# Reshaping a nanobody against a YopX domain protein

The target is a YopX protein domain-containing protein from unclassified Caudoviricetes, and its sequence here may cover just one domain.

Target sequence: MIFKDINNQEIKDGDIVKITDCKWNDYDVYEIKYRNDDFWVMAHGEIVDLLLNFSNKNRYDIEVLND

Starting nanobody: QVQLVESGGGLVQAGGSLRLSCVVSGSFDRFRIAGWYRQAPGKQRELVAAISSQGSTFYVDSVKGRFTISKDNAKKTVYLQMNSLKPEDTADYFCNLVYVGGGLRSVWGQGTQVTVSS

Backbone model:
Amino acid sequence: MIFKDINNQEIKDGDIVKITDCKWNDYDVYEIKYRNDDFWVMAHGEIVDLLLNFSNKNRYDIEVLND
Amino acid sequence: QVQLVESGGGLVQAGGSLRLSCVVSGSFDRFRIAGWYRQAPGKQRELVAAISSQGSTFYVDSVKGRFTISKDNAKKTVYLQMNSLKPEDTADYFCNLVYVGGGLRSVWGQGTQVTVSS
Repeated sequence: MIFKDINNQEIKDGDIVKITDCKWNDYDVYEIKYRNDDFWVMAHGEIVDLLLNFSNKNRYDIEVLND
Repeated sequence: QVQLVESGGGLVQAGGSLRLSCVVSGSFDRFRIAGWYRQAPGKQRELVAAISSQGSTFYVDSVKGRFTISKDNAKKTVYLQMNSLKPEDTADYFCNLVYVGGGLRSVWGQGTQVTVSS
């Protein structure tokens, strides 16, 4: 499954992403890891969730952060 | 302002079962993931199982098929059903909630001891 950010950029293994929760109007920054055919959202080496569970575009804005 | 209280630990013979409970006081509707971790004497704390607020589950290989994580949103409680317990499962078990948005924050309980005798 291919996920794209708010700028229509494909989200890939190793990407750093900003995910804004529009319900609460706040955000955090995560690392994306592709494992076992799924994309995982990671923080400080710990699992936070599947990327799929941030896919509701009415709630979450995902932005790939470039260097 | 969020507090976690674990219960359900104890002494059980190998092959037995225990159900751990983690009751959350405070907000339960903004956590991202809840987890059970364990720490045996002289070892690092390790993740055992996790459940996202949306219900996705994750297990480490050593407990797959034996342990089940679940939650009850109405009771603000996270559970760990532990079946087919082995002496190697002996540890202090800790509940954890991770909150996101405006900075990552982890909240931990005080732990509940599980001792599995042969």

All structures and outcomes below come from computational prediction, not measurement, and real binding may differ. Residues are numbered sequentially along each chain, without an antibody numbering scheme.

The starting nanobody uses all three binding loops. In CDR1, R30 forms a salt bridge with target D26, R32 forms one with target D49, and I33 rests on target I47 and V48. In CDR2, F58 lies against target W40 and I47. CDR3 meets target Y30 and A43 while its backbone hydrogen-bonds to target D28.

Each trial swaps nanobody residues in the best design so far, called the reference.

1. Q54F and G102N replace a glutamine that grazes target N53 and a glycine that skims target D26, Y27 and D28. In their presence, predicted binding appears unaffected, so the starting design remains the reference. F54 brushes target N53, R59 and Y60, and N102 brushes target D26 and D28, probably too lightly to matter.

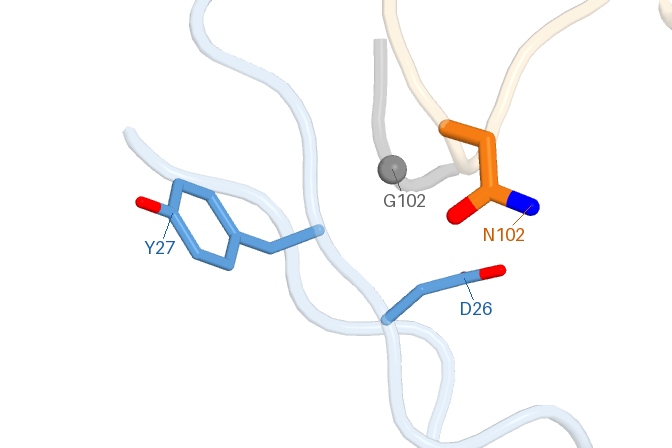
G102N is shown with target D26 and Y27, the old side chain in gray, the new one in orange and the target's residues in blue. These views use one predicted model apiece and draw its polar contacts as dashes; only those that persist from model to model count as bonds in the text.

2. R32Y, I33E and F58D change CDR1 and CDR2. Besides its salt bridge, R32 lies along target V48, D49 and F54 and hydrogen-bonds to target Y60 and the N53 backbone. I33 and F58 together cover target W40, I47 and V48. The computed call on binding is unfavorable, and the variant cannot be placed reliably. Losing the arginine and bringing acids to a hydrophobic patch could both contribute.

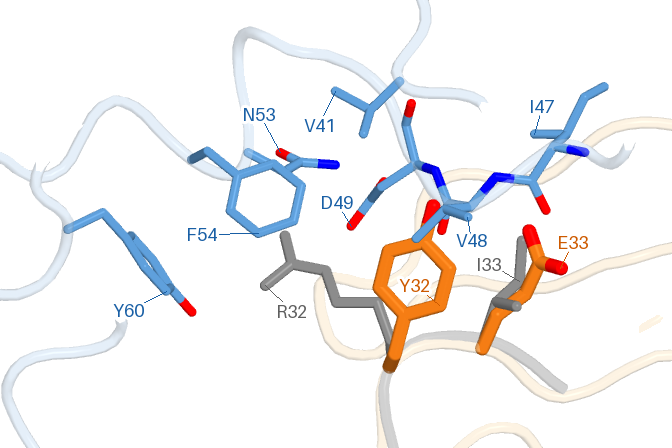
R32Y and I33E are overlaid on the reference pose, with target I47, V48, D49 and Y60.

3. I33L, S52R and G101Y alter the isoleucine on target I47 and V48, a serine grazing target D49 and N53, and a glycine whose backbone bonds to target D28. This sequence is predicted to bind more loosely. No dependable pose emerges, so crowding by the larger arginine and tyrosine is only a guess.

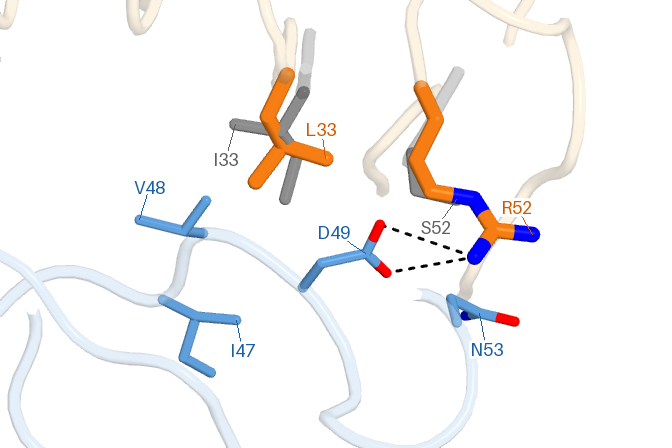
I33L and S52R appear with target I47, V48, D49 and N53.

4. R32L, S52R and S56Q replace the arginine paired with target D49 and two serines that lightly touch target D49, L50 and N53 between them. Predicted affinity turns out lower, with the pose uncertain. Leucine cannot form a salt bridge, and an arginine at position 52 apparently does not compensate.

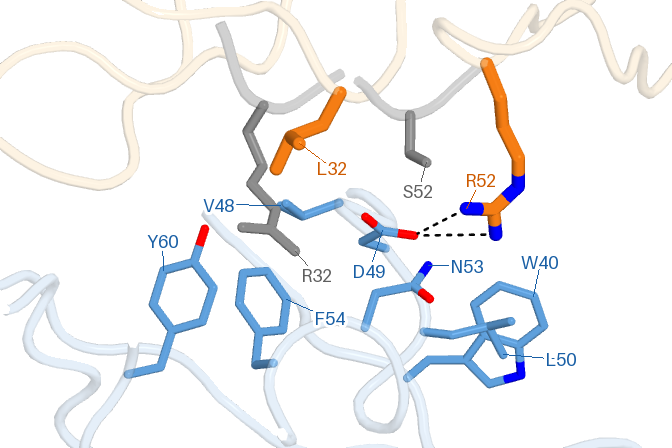
R32L and S52R are drawn with target W40, D49, L50 and F54.

5. I33V, S52L and F58M act on the isoleucine over target I47 and V48, the serine near target D49 and N53, and the phenylalanine on target W40 and I47. The prediction: a better binder, and the new reference. V33 keeps target V48, M58 keeps both its partners, and L52 settles against target D49 and L50. R30 also gains a salt bridge to target D21. The added packing is a plausible cause, though no swap is tested alone.

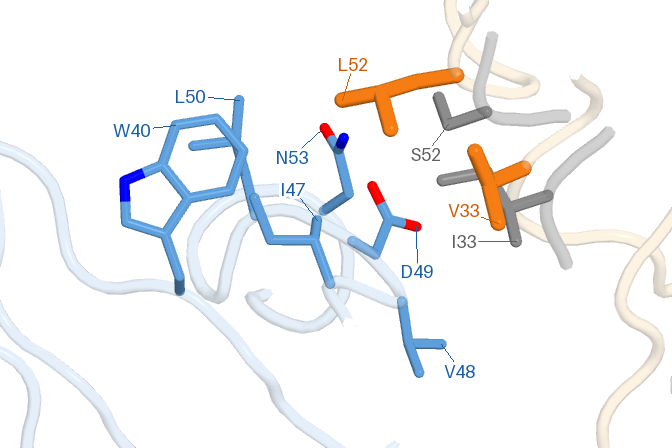
S52L and I33V are shown with target I47, V48, D49 and L50.

6. R32Y, V100P and L104M replace the arginine at target D49, a valine skimming target D28, Y30 and V48, and a leucine on target Y30 and A43. In their presence, modelled binding appears greatly diminished. New contacts cannot be assigned, but tyrosine lacks the positive charge and proline may distort CDR3.

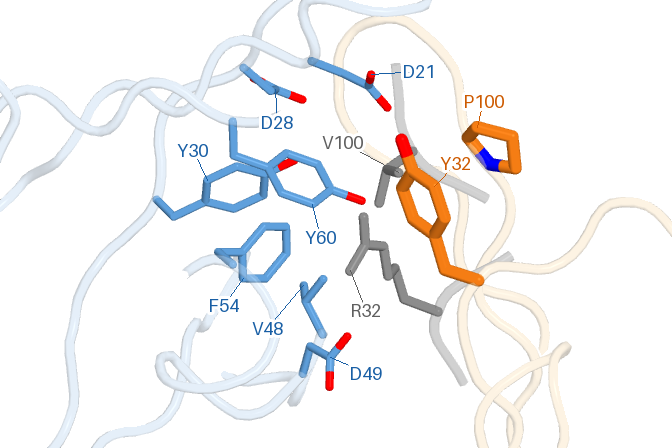
R32Y and V100P appear with target D28, Y30, V48 and D49.

7. R30D and G101D change the arginine that rests on target W24 and bridges target D21 and D26, along with the glycine bonded to target D28. The computed call on binding is strongly unfavorable. There is no trustworthy pose, but this acidic surface would be expected to repel two more acids.

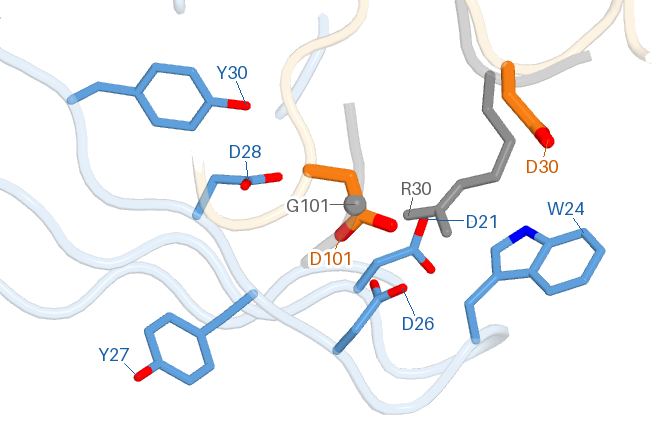
R30D and G101D are laid onto the reference pose, with target D21, W24, D26 and D28.

8. R30I and G103R replace that same arginine and another glycine whose backbone bonds to target D28. This sequence is predicted to bind far more loosely, and its placement is unresolved. Isoleucine cannot keep the salt bridges, and CDR3 may lack room for the new arginine.

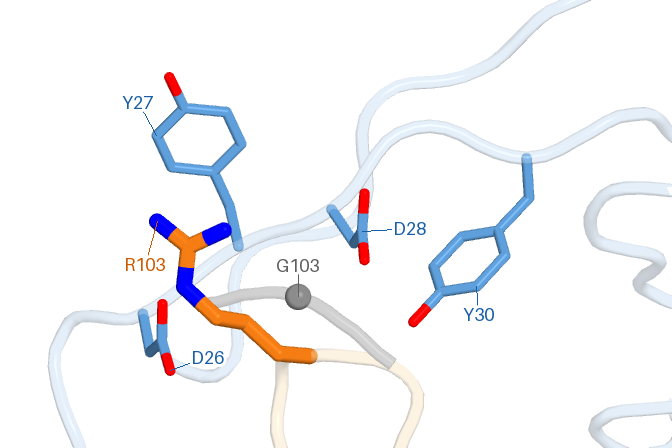
G103R is drawn with target D26, Y27, D28 and Y30.

9. S56G and V98K change two residues with no consistent target contact. Predicted affinity turns out higher, and both swaps join the reference. G56 still has no steady partner, but K98 lies against target E46 and forms a salt bridge, the likeliest source of the gain. Elsewhere, V100 settles onto target Y30 and V48, L104 trades target Y30 for H44, and R32 loses its packing against target D49 while keeping the salt bridge.

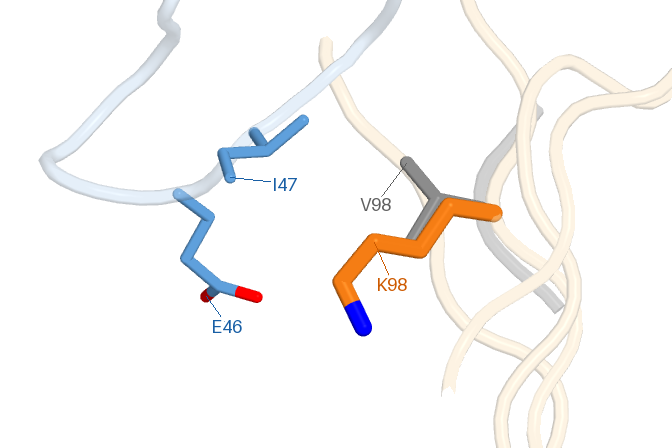
V98K is shown with target E46 and I47.

10. R32L, L52W and G101P replace the arginine paired with target D49, the leucine on target L50 and the glycine bonded to target D28. The prediction: a much worse binder, with no reliable pose. Lost charge, tryptophan's bulk and proline's rigid backbone, which cannot donate a hydrogen bond, are all possible causes.

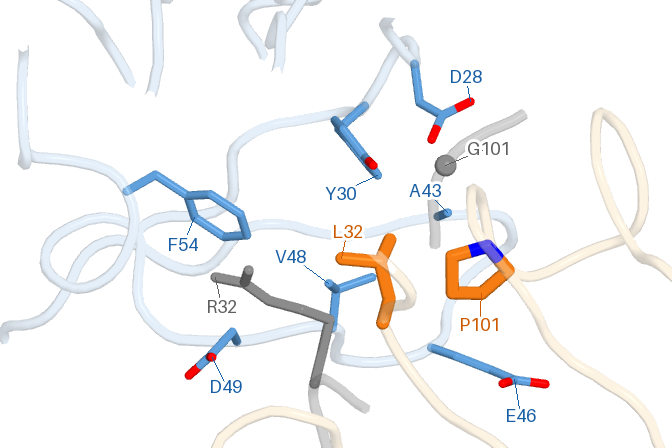
R32L and G101P appear with target D28, Y30, V48 and D49.

11. R32G and V100I remove the side chain bonded to target D49 and Y60 and enlarge the valine on target Y30 and V48. In their presence, predicted binding appears sharply diminished. The pose is uncertain, but deleting a well-connected arginine seems likelier to matter than adding one carbon.

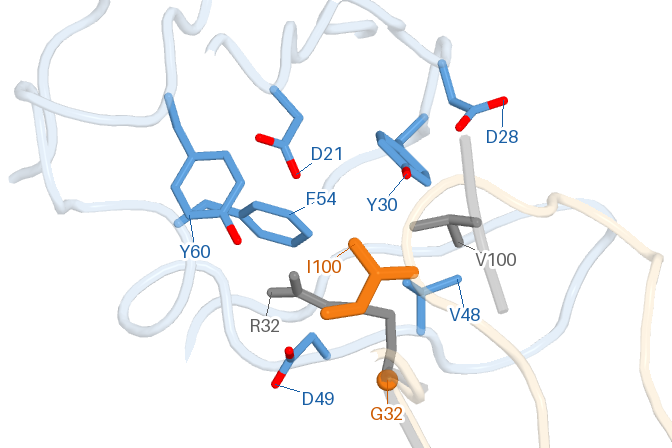
R32G and V100I are overlaid on the reference pose, with target Y30, V48, D49 and Y60.

12. V33Y and G101S replace a valine that now only grazes target I47 and V48 and the glycine bonded to target D28. The computed call on binding is strongly favorable, making this the reference. Y33 packs against target I47, while S101 gives up the backbone bond and merely brushes target D26. Target D49 gains a hydrogen bond from binder S53 and renewed packing from binder R32. In CDR3, V100 loses its packing and G102 loses a backbone bond to target Y27. The aromatic ring may seat the nanobody better, though the serine's share cannot be separated.

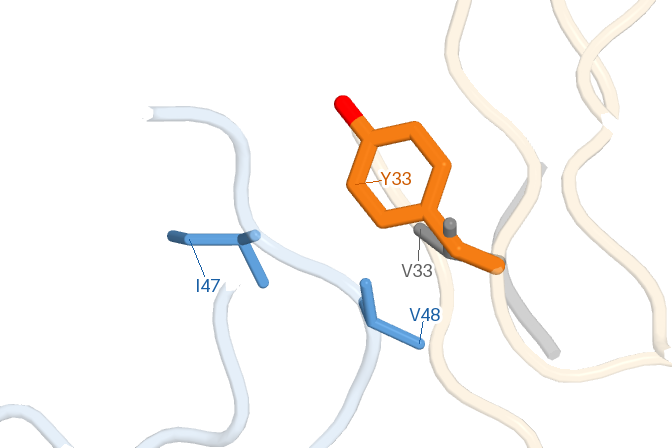
V33Y is drawn with target I47 and V48.

13. L52M, S53G and L104M alter the leucine on target W40, D49 and L50, the serine bonded to target D49, and the leucine that covers target Y30 and V48 while its backbone bonds to target D28. This sequence is predicted to bind more loosely. M52 keeps its partners, but G53 has none and M104 retains only target V48. R32 loses its packing on target D49 and its hydrogen bonds to target N53 and Y60. These losses seem to outweigh new contacts from binder D29, Q54 and G55 to target W24, Y60 and N53, respectively.

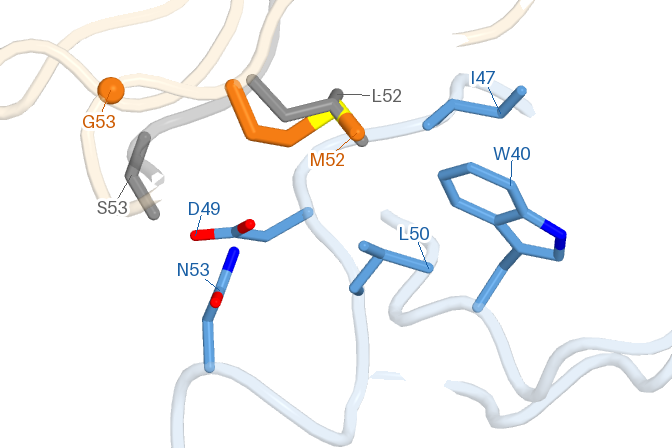
L52M and S53G are shown with target W40, D49, L50 and N53.

14. R32Y and G103N replace the arginine bonded to target D49, N53 and Y60 and a glycine now skimming target D26, Y27 and D28. Predicted affinity turns out far lower, without a credible pose. Tyrosine probably cannot reproduce arginine's combination of charge and hydrogen bonds, although the asparagine could also hurt.

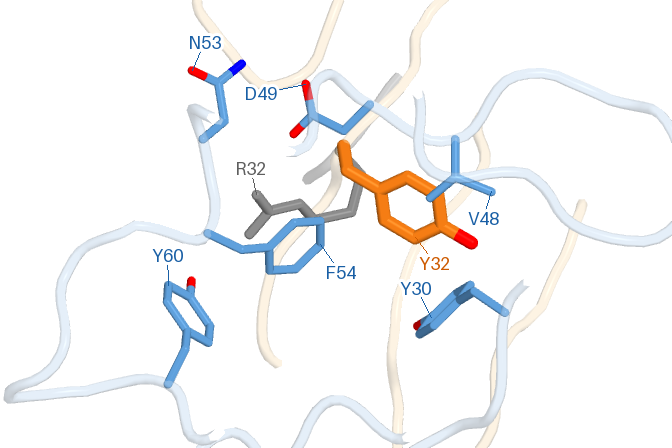
R32Y is laid onto the reference pose, with target D49, N53, F54 and Y60.

15. R30S and L52S shorten the arginine at target D21, W24 and D26 and the leucine on target W40, D49 and L50. The prediction: a far worse binder. Its contacts are unresolved, but a small, neutral serine is unlikely to replace either the salt bridges or the hydrophobic cover.

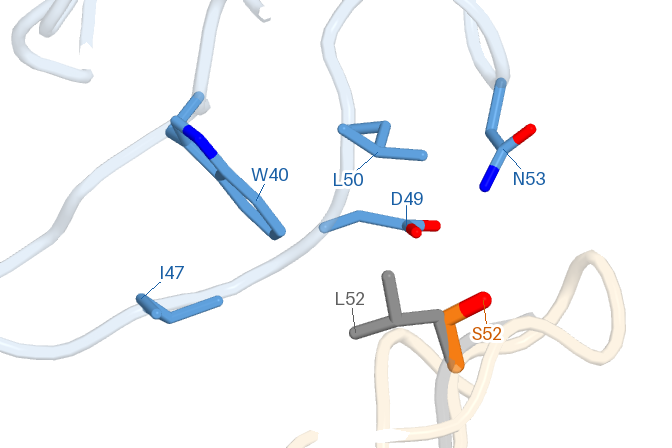
L52S is overlaid on the reference pose, with target W40, D49 and L50.

16. R32N and Y33D change the arginine at target D49 and the tyrosine on target I47. In their presence, modelled binding appears greatly diminished, and no clear pose emerges. Asparagine presumably lacks the necessary reach and charge, while aspartate is a poor match for a nonpolar surface.

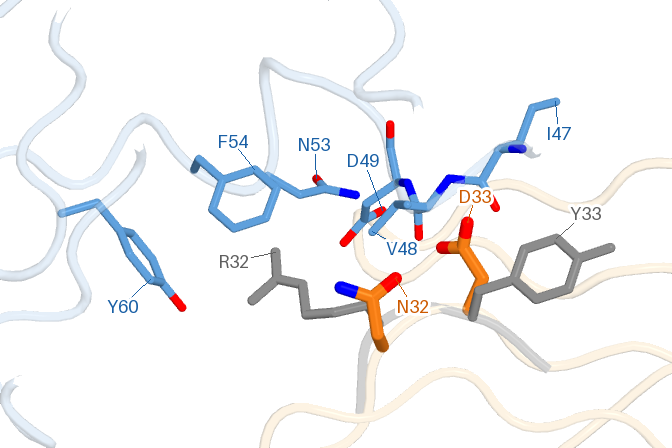
R32N and Y33D are laid onto the reference pose, with target I47, V48, D49 and Y60.

The best design is the reference from trial 12, which is predicted to bind far better than the start. Its net swaps are I33Y, S52L, S56G, F58M, V98K and G101S.

Final nanobody: QVQLVESGGGLVQAGGSLRLSCVVSGSFDRFRYAGWYRQAPGKQRELVAAILSQGGTMYVDSVKGRFTISKDNAKKTVYLQMNSLKPEDTADYFCNLKYVSGGLRSVWGQGTQVTVSS

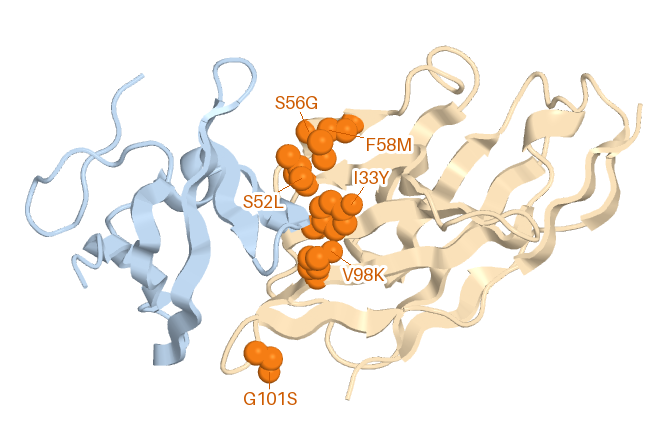
The final complex shows the target in pale blue and the nanobody in pale orange, with side chains that differ from the start as orange spheres.

The predictions favor a binder that meets this target's acids with positive charge: R30 at target D21 and D26, R32 at target D49, and K98 at target E46. Every variant lacking either arginine fares worse, although each also carries other swaps.

Over the target's hydrophobic W40, I47 and L50, the predictions favor aromatic or aliphatic side chains such as binder Y33, L52 and M58. Binder S53 adds a hydrogen bond to target D49, and binder L104 covers target Y30 and V48. Small residues appear safest at binder positions 101 and 103. The changes to avoid, judging from these grouped swaps, are removing the CDR1 arginines, pointing acids at the acidic or hydrophobic patches, and putting proline at binder position 100 or 101.